The target is an acyl carrier protein from Streptomycetaceae.

Target sequence: MTEQQLTAYLVEFIADILDLPPGEVGTDVPLEYLGVDSATALVLVTCLSEYLRREVRPVEVFDHPSVQELAEHLAGPVSEGAGAA

Starting antibody Fv, numbered sequentially along each chain: VH: QVQLVQSGAEVKKPGSSVKVSCKTSGGPSISLPINWVRQAPGQGPEWMGRVLPVIGKTNYAQKFQGRITITADKSTSTAYMELSSLTSEDTAIYYCARENYTEKGRALDYWGQGTLVTVSS VL: QSVLTQPPSASGTPGQRVTISCSGSSSDIANLYINWYQHLPGTAPKLLMSSNDKRASGVPARFSGSKSGTSASLAISGLRSEDEADYYCASFLDGSKSWVFGGGTKLTVL

Backbone model:
């Protein structure tokens, strides 16, 4: 998935689980400021792992603590999505 | 390939309940909402509600509030819709559909085959 | 109480271009992202268009979507007998986390 696609996924998913309008999910705001606590972060990691069909670990969210940073990270290191239909 | 497979047709008496299942295979199942839409003879589609399986969060159409329960079993990738206090007006084909994110907005990208529920006296 | 209104029927002959409209009632359709679905009775409905004008994977280019003002349209060029189906517009309502559907248009290919 592209960084743009991952950004859209993260915004819409966070909006759903936190019951926010998508426009209130700032992409450059720390996830903690949006209301993503450690329990919500584990839900996010579980869903990202399913959606991307790869292991996403909690440390990846903590090391990249905004939608923008996390989307950039998840788009960068994996090429398997580029060849999969 | 993503596929949604629903339980089989049912015949019900007025006043009873029906529970329809929807199993997702071949793609994400717990991270994307499952929606329920019905179509009665001669009518357009009618959205009933949705569930986000990972946390069980639901949203129901006001018309069905109080009669509908939508649940999900994450371990089997299966969503359920239960409709109570059935009348003949509930005779319809019931569909499940997977909600996904699109460039702008959302779409129901994969649908189940439908479950005919007939309510007869 | 449908927010979206469609003509109940449409028709055309093979090779023609047919347009199916989807309009809002008192709601502002201009802020909605419209999907189109094709439904052949006895089968699962199929996503044709999302985001007003984005064709779903595998949908032929002769299907196109647009939105202008308070109306959205699905156009089918080069009409074929296999296009005979029911067509529905729909949108996700972000505020209520709900879906709204048009009443549907039965397309007949003469």
């Amino acid at each position: 998935m592209t960084e743009q696609q991952l950004t859209a996924y993260l915004v819409e998913f966070i909006a759903d689980i936190l019951d926010l309008p998508p426009g209130e999910v700032g992409t450059d705001v720390p996830l903690e400021y949006l209301g993503v606590d450690s329990a919500t972060a584990l839900v996010l990691v579980t869903c990202l792992s399913e959606y991307l069909r790869r292991e996403v670990r909690p440390v990846e969210v903590f090391d990249h603590p905004s939608v923008q940073e996390l989307a950039e990270h998840l788009a960068g290191p994996v090429s398997e999505g580029a060849g999969a239909a | 390939q993503v596929q949604l497979v629903q339980s089989g047709a049912e015949v019900k008496k007025p006043g009873s309940s029906v529970k329809v299942s929807c199993k997702t295979s071949g793609g994400p199942s717990i991270s994307l909402p499952i929606n329920w839409v019905r179509q009665a003879p001669g009518q357009g589609p009618e959205w009933m509600g949705r569930v986000l399986p990972v946390i069980g969060k639901t949203n129901y159409a006001q018309k069905f509030q109080g009669r509908i329960t939508i649940t999900a079993d994450k371990s089997t990738s299966t969503a359920y819709m239960e409709l109570s206090s059935l009348t003949s007006e509930d005779t319809a084909i019931y569909y499940c559909a997977r909600e996904n994110y699109t460039e702008k907005g959302r779409a129901l990208d994969y649908w189940g085959q439908g479950t005919l529920v007939t309510v007869s006296s | 109480q449908s927010v979206l209104t469609q003509p109940p029927s449409a028709s055309g002959t093979p090779g023609q271009r047919v347009t199916i409209s989807c309009s809002g009632s008192s709601s502002d359709i201009a802020n909605l992202y419209i999907n189109w679905y094709q439904h052949l009775p006895g089968t699962a409905p199929k996503l044709l268009m999302s985001s007003n004008d984005k064709r779903a994977s595998g949908v032929p280019a002769r299907f196109s979507g647009s939105k202008s003002g308070t109306s959205a349209s699905l156009a089918i060029s080069g009409l074929r007998s296999e296009d005979e189906a029911d067509y529905y517009c729909a949108s996700f309502l972000d505020g209520s986390k709900s879906w709204v559907f048009g009443g549907g248009t039965k397309l007949t290919v003469l």

All structures and effects on binding described here come from computational prediction, not from laboratory measurement.

The first candidate changes N to Y at position 100 of VH and K to R at position 97 of VL. It is predicted to engage the target more strongly than the starting design and becomes the reference. In CDR-H3, Y100 keeps the asparagine's hydrogen bond to target Y51 and adds packing against it. In CDR-L3, R97 keeps the lysine's links to target D16 and the L20 backbone, while its broader charged group also reaches D19 and the A15 backbone. Nearby, VH S31, L52 and Y101 gain contacts with target Y9, F13 and D16, respectively. Either change could be responsible for the improvement.

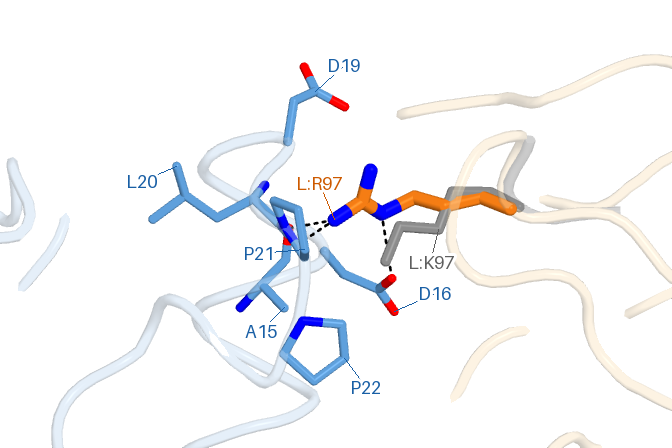
K to R at VL position 97 beside target A15, D16, D19 and L20, with the old side chain gray, the new one orange and target residues blue. The close-ups each come from a single predicted structure, whose polar contacts are dashed; some don't hold up in repeat predictions, and the text doesn't count them.

The next candidate changes S to N at position 29 and R to D at position 50, both in VH. Against the reference, its predicted binding is far worse. In the reference, S29 in CDR-H1 hydrogen bonds to target E50, and R50 in CDR-H2 forms a salt bridge with target D16. The model cannot place the new variant reliably. Putting an acid opposite D16 is a plausible cause, though the two changes are not separated.

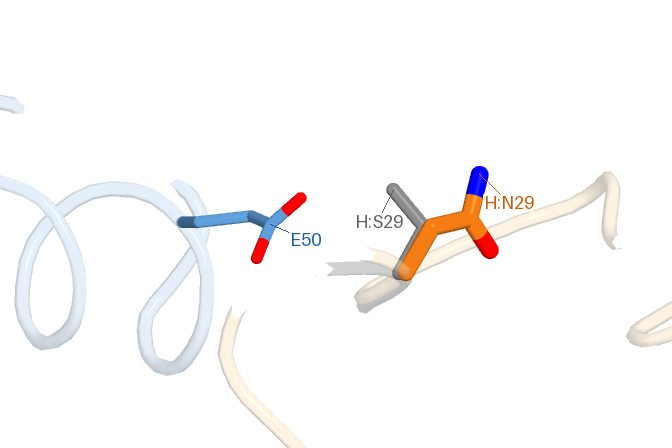
S to N at VH position 29, with target E50.

Per the model, I to H at position 30 of VH probably lowers affinity. Like isoleucine, histidine packs against target E50 and hydrogen bonds to it through the backbone. The losses lie elsewhere in CDR-H1, where VH G26 and S31 give up backbone hydrogen bonds to target R53 and Y9. This suggests that the side chain at position 30 helps set the loop's shape.

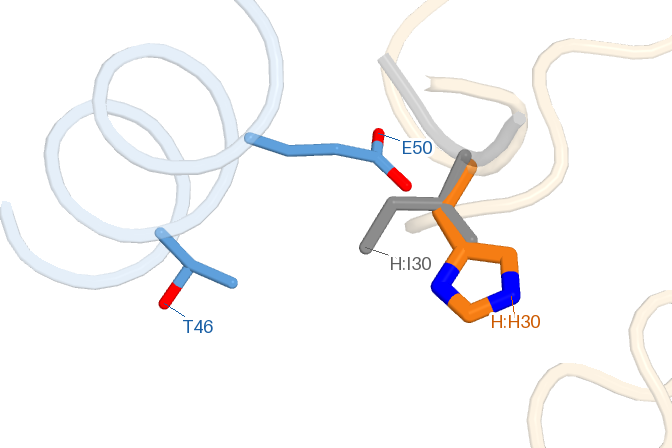
I to H at VH position 30, with target T46 and E50.

With S to T at position 31 of VH, the candidate is modelled as a severely compromised binder. Threonine retains the contacts with target C47 and E50 but loses serine's backbone hydrogen bond to Y9. VH P28 and L32 also come away from target Y51, and VH G26 from target R53. The extra methyl group appears to be enough to unseat a closely fitted loop.

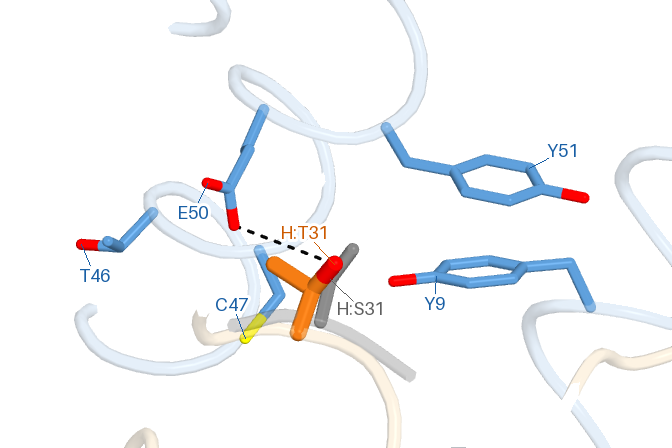
S to T at VH position 31, with target Y9, C47, E50 and Y51.

Changing I to P at position 30 of VH gives a form expected to perform far worse than the reference. Isoleucine's packing and backbone hydrogen bond with target E50 dwindle to a glancing contact, and VH G26, P28 and S29 lose interactions too. Proline has no backbone NH and restricts the chain's geometry, which likely disturbs a loop that binds largely through its backbone.

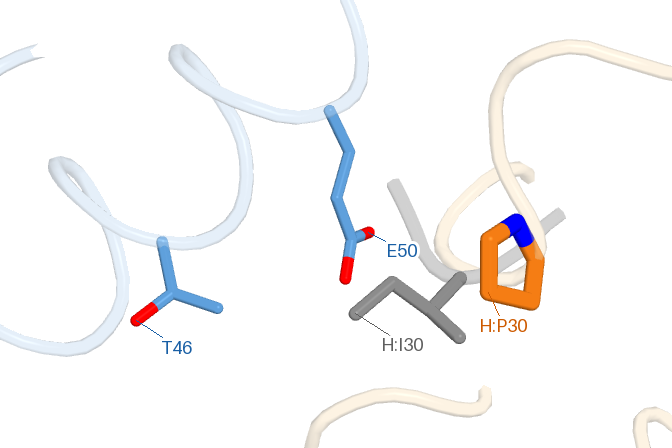
I to P at VH position 30, with target T46 and E50.

The candidate with T to L at position 102 of VH is predicted to bind more strongly and becomes the reference. Both the old and the new CDR-H3 residue only graze target A8, so the contacts do not explain the gain.

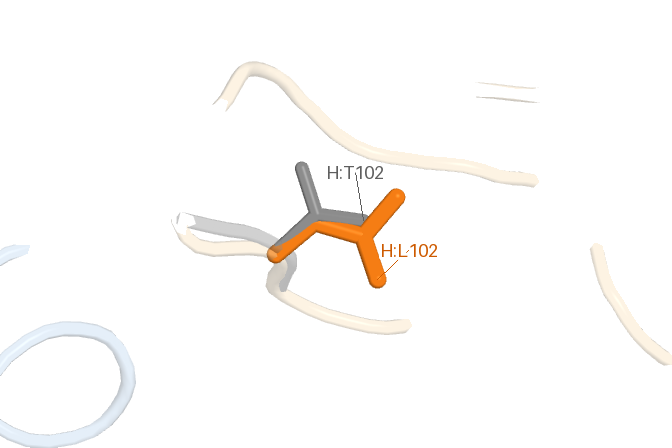
T to L at VH position 102, with no target residue near enough to be drawn.

Another candidate pairs Y to T at position 101 with R to T at position 106, both in VH. Its computed binding falls far below the reference. Y101 normally lies against target Y9, E12 and F13 and hydrogen bonds to D16, while R106 forms salt bridges with E12 and D16. With threonines there, no dependable binding arrangement emerges. CDR-H3 loses an aromatic ring and a positive charge facing the same acidic helix, and the cost of each is unresolved.

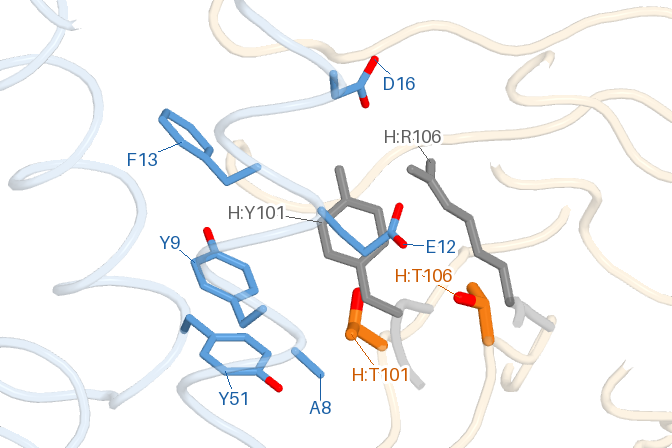
Y to T at VH position 101 and R to T at VH position 106, with target Y9, E12, F13 and D16.

According to the model, L to F at position 32 of VH together with R to K at position 97 of VL probably lowers affinity sharply. VH L32 had packed against target Y9 and Y51, and VL R97 had held A15, D16, D19 and L20. Neither replacement keeps a consistent contact, and VH L52 leaves target F13. Since lysine made useful contacts in the starting design, crowding by phenylalanine is the likelier cause, but this remains an inference.

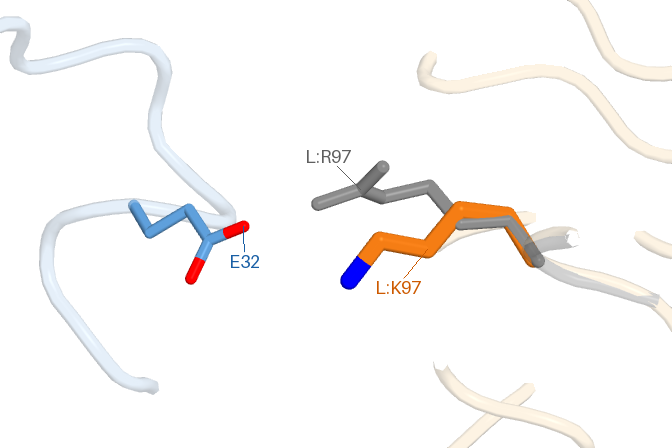
R to K at VL position 97, with the old binder laid onto the new pose and target E32 drawn.

The candidate with P to S at position 33 of VH behaves as a weaker binder in the prediction. Proline only brushes target D16, and serine makes no lasting contact. VL R97 gains packing on target D16, but VH P28 loses its contact with target Y51, and VH S31 and L32 lose theirs with target Y9. Proline's rigidity probably supports the CDR-H1 residues ahead of it.

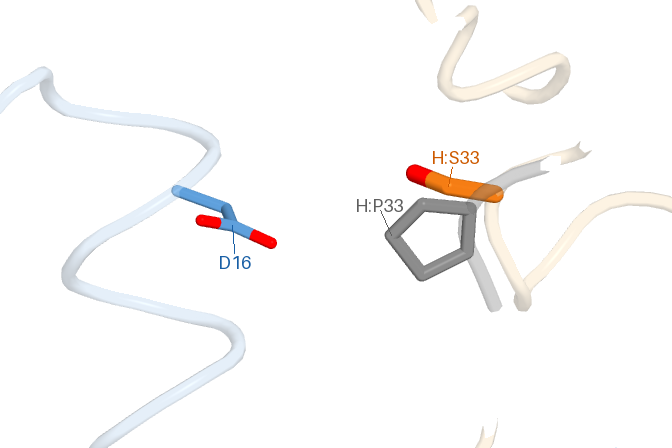
P to S at VH position 33, with target D16.

With Y to N at position 101 of VH, predicted performance is far worse than that of the reference. Asparagine still touches target Y9 and E12, but loses tyrosine's packing on F13 and hydrogen bond to D16. VH L52 and V54 lose F13 as well. The large ring seems to complete a hydrophobic cluster around F13 that a small polar side chain cannot sustain.

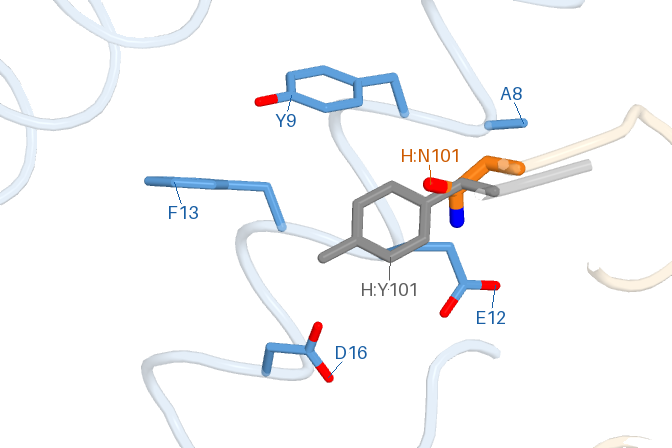
Y to N at VH position 101, with target Y9, E12, F13 and D16.

Changing E to S at position 103 of VH gives a candidate predicted to engage the target about as strongly as the reference, which stays in place. Both residues make only marginal contact with target Q4 and A8, so neither length nor charge seems to matter much at this edge of CDR-H3.

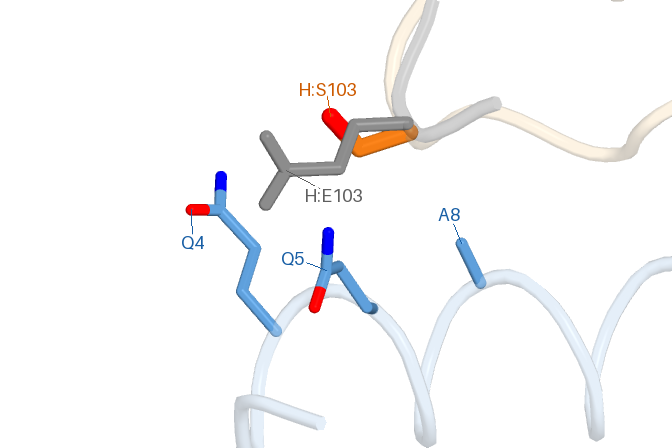
E to S at VH position 103, with target Q4, Q5 and A8.

Compared with the reference, Y to E at position 100 of VH comes out better in modelled binding, and this candidate becomes the reference. Glutamate preserves both the hydrogen bond and the packing with target Y51, so a ring is not required here. VH S31 gains packing on target E50, and VH Y101 on target D16. A slimmer hydrogen bond acceptor may let its neighbours settle closer, although its own contacts do not explain the gain.

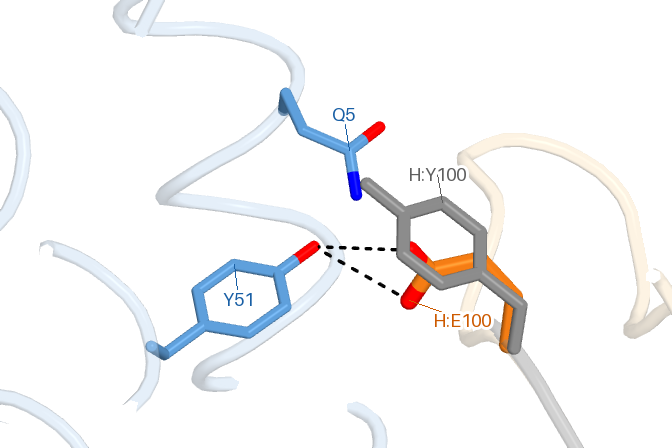
Y to E at VH position 100, with target Q5 and Y51.

The model indicates that L to S at position 52 with Y to L at position 101, both in VH, probably weakens binding greatly. The antibody adopts a different pose. S52 trades leucine's packing on target F13 for hydrogen bonds to E12 and D16, while L101 leaves the tyrosine's site for target A8 and V11. Both changes remove contacts with F13, which fits the idea that this cluster anchors the pose, though neither can be blamed alone.

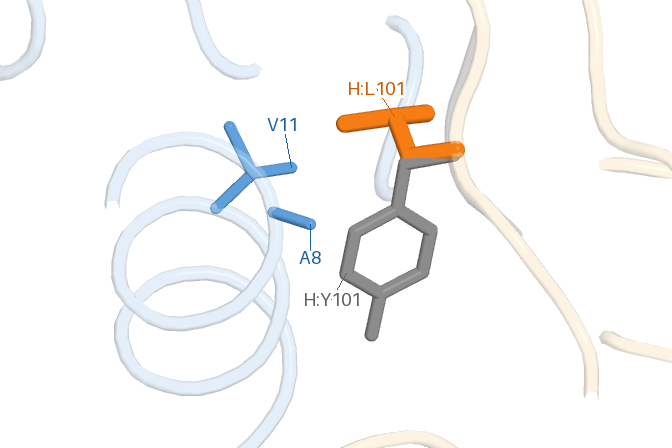
Y to L at VH position 101, with the old binder laid onto the new pose and target A8 and V11 drawn.

The candidate combining I to R at position 30 and E to M at position 100, both in VH, is computed to be a poorer binder than the reference. R30 keeps isoleucine's contacts with target E50 and adds a salt bridge. M100 packs on target Y51 but loses glutamate's hydrogen bond, and VH S31 no longer packs on target E50. Either change may carry the cost, and the new salt bridge does not offset it.

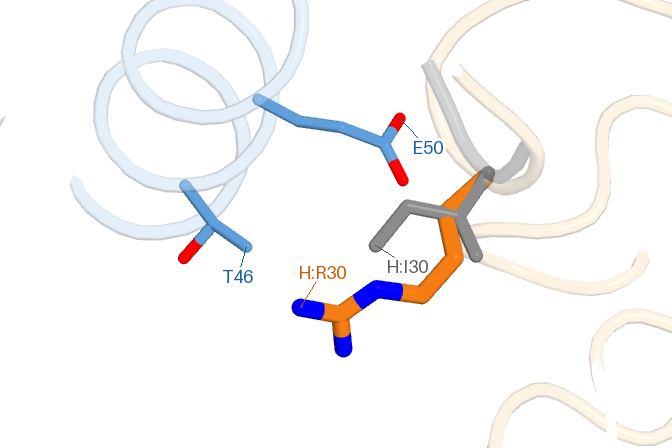
I to R at VH position 30, with target T46 and E50.

The form with R to H at position 97 of VL is expected to perform on a par with the reference, so arginine stays. Histidine keeps the hydrogen bonds to the backbone of target A15 and L20 and packs against D16, D19 and L20. The salt bridge to D16 goes, but so does an unfavorable approach between VL D94 and target E12. These effects may balance, and a full positive charge appears optional here.

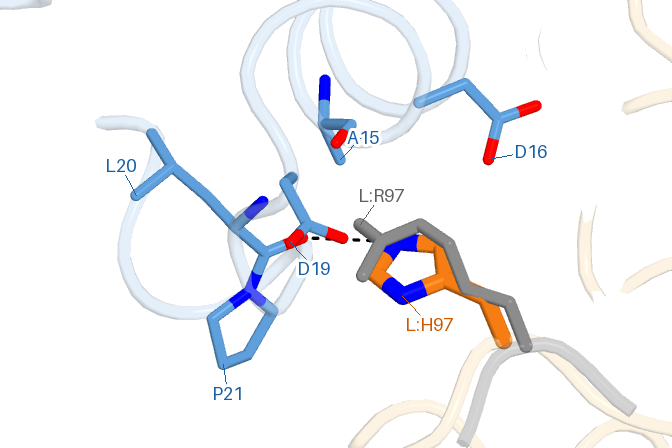
R to H at VL position 97, with target A15, D16, D19 and L20.

A candidate with Y to F at position 101 of VH and R to K at position 97 of VL is predicted to bind about as strongly as the reference, which is retained. F101 still packs on target Y9, E12 and F13, but loses the contacts with D16 and Q5. K97 keeps only the hydrogen bond to the target L20 backbone. Set beside the asparagine result, this suggests that the ring at VH position 101 matters more than its hydroxyl.

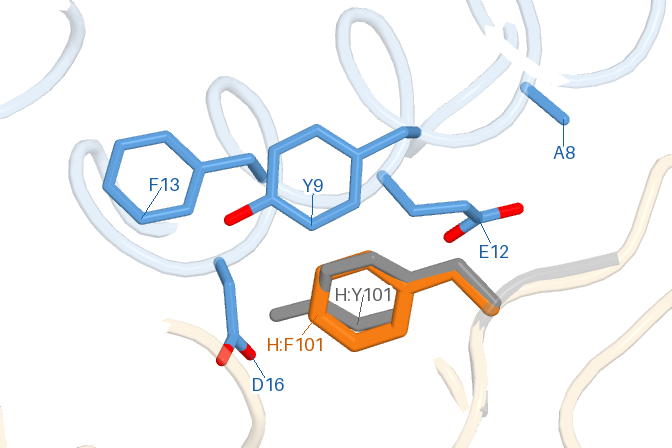
Y to F at VH position 101, with target Y9, E12, F13 and D16.

The best design overall carries N to E at position 100 and T to L at position 102 of VH, plus K to R at position 97 of VL. It is predicted to bind far better than the starting design, with a confidently modelled interface.

Final sequences: VH: QVQLVQSGAEVKKPGSSVKVSCKTSGGPSISLPINWVRQAPGQGPEWMGRVLPVIGKTNYAQKFQGRITITADKSTSTAYMELSSLTSEDTAIYYCAREEYLEKGRALDYWGQGTLVTVSS VL: QSVLTQPPSASGTPGQRVTISCSGSSSDIANLYINWYQHLPGTAPKLLMSSNDKRASGVPARFSGSKSGTSASLAISGLRSEDEADYYCASFLDGSRSWVFGGGTKLTVL

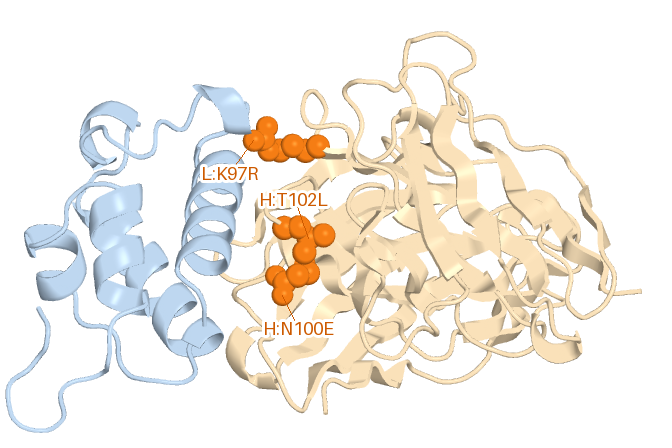
The whole final complex, with the target pale blue, the binder pale orange and side chains that differ from the start as orange spheres.

For this target, the predictions favor hydrophobic cover over Y9, F13, I17, V43 and C47. An aromatic ring at VH position 101 appears central, supported by VH L32, L52, V54 and I55. Along target E50 and Y51, they favor a closely fitted CDR-H1 that keeps I30, a small S31 and a rigid P33. At VH position 100, glutamate does best of the residues tried, hydrogen bonding to target Y51. Leucine is preferred to threonine at VH position 102 for unclear reasons, and VH position 103 accepts serine.

The target's acidic E12, D16 and D19 are met by VH R50, K57 and R106, which are sensible to keep, although none is tested alone. VL position 97 suits a donor that reaches the target backbone at L20, with histidine matching arginine and lysine tolerated in one pairing. The predictions argue against extra bulk at VH position 31, histidine or proline at VH position 30, stripping hydrophobic side chains from around target F13, and probably adding an acid opposite target D16.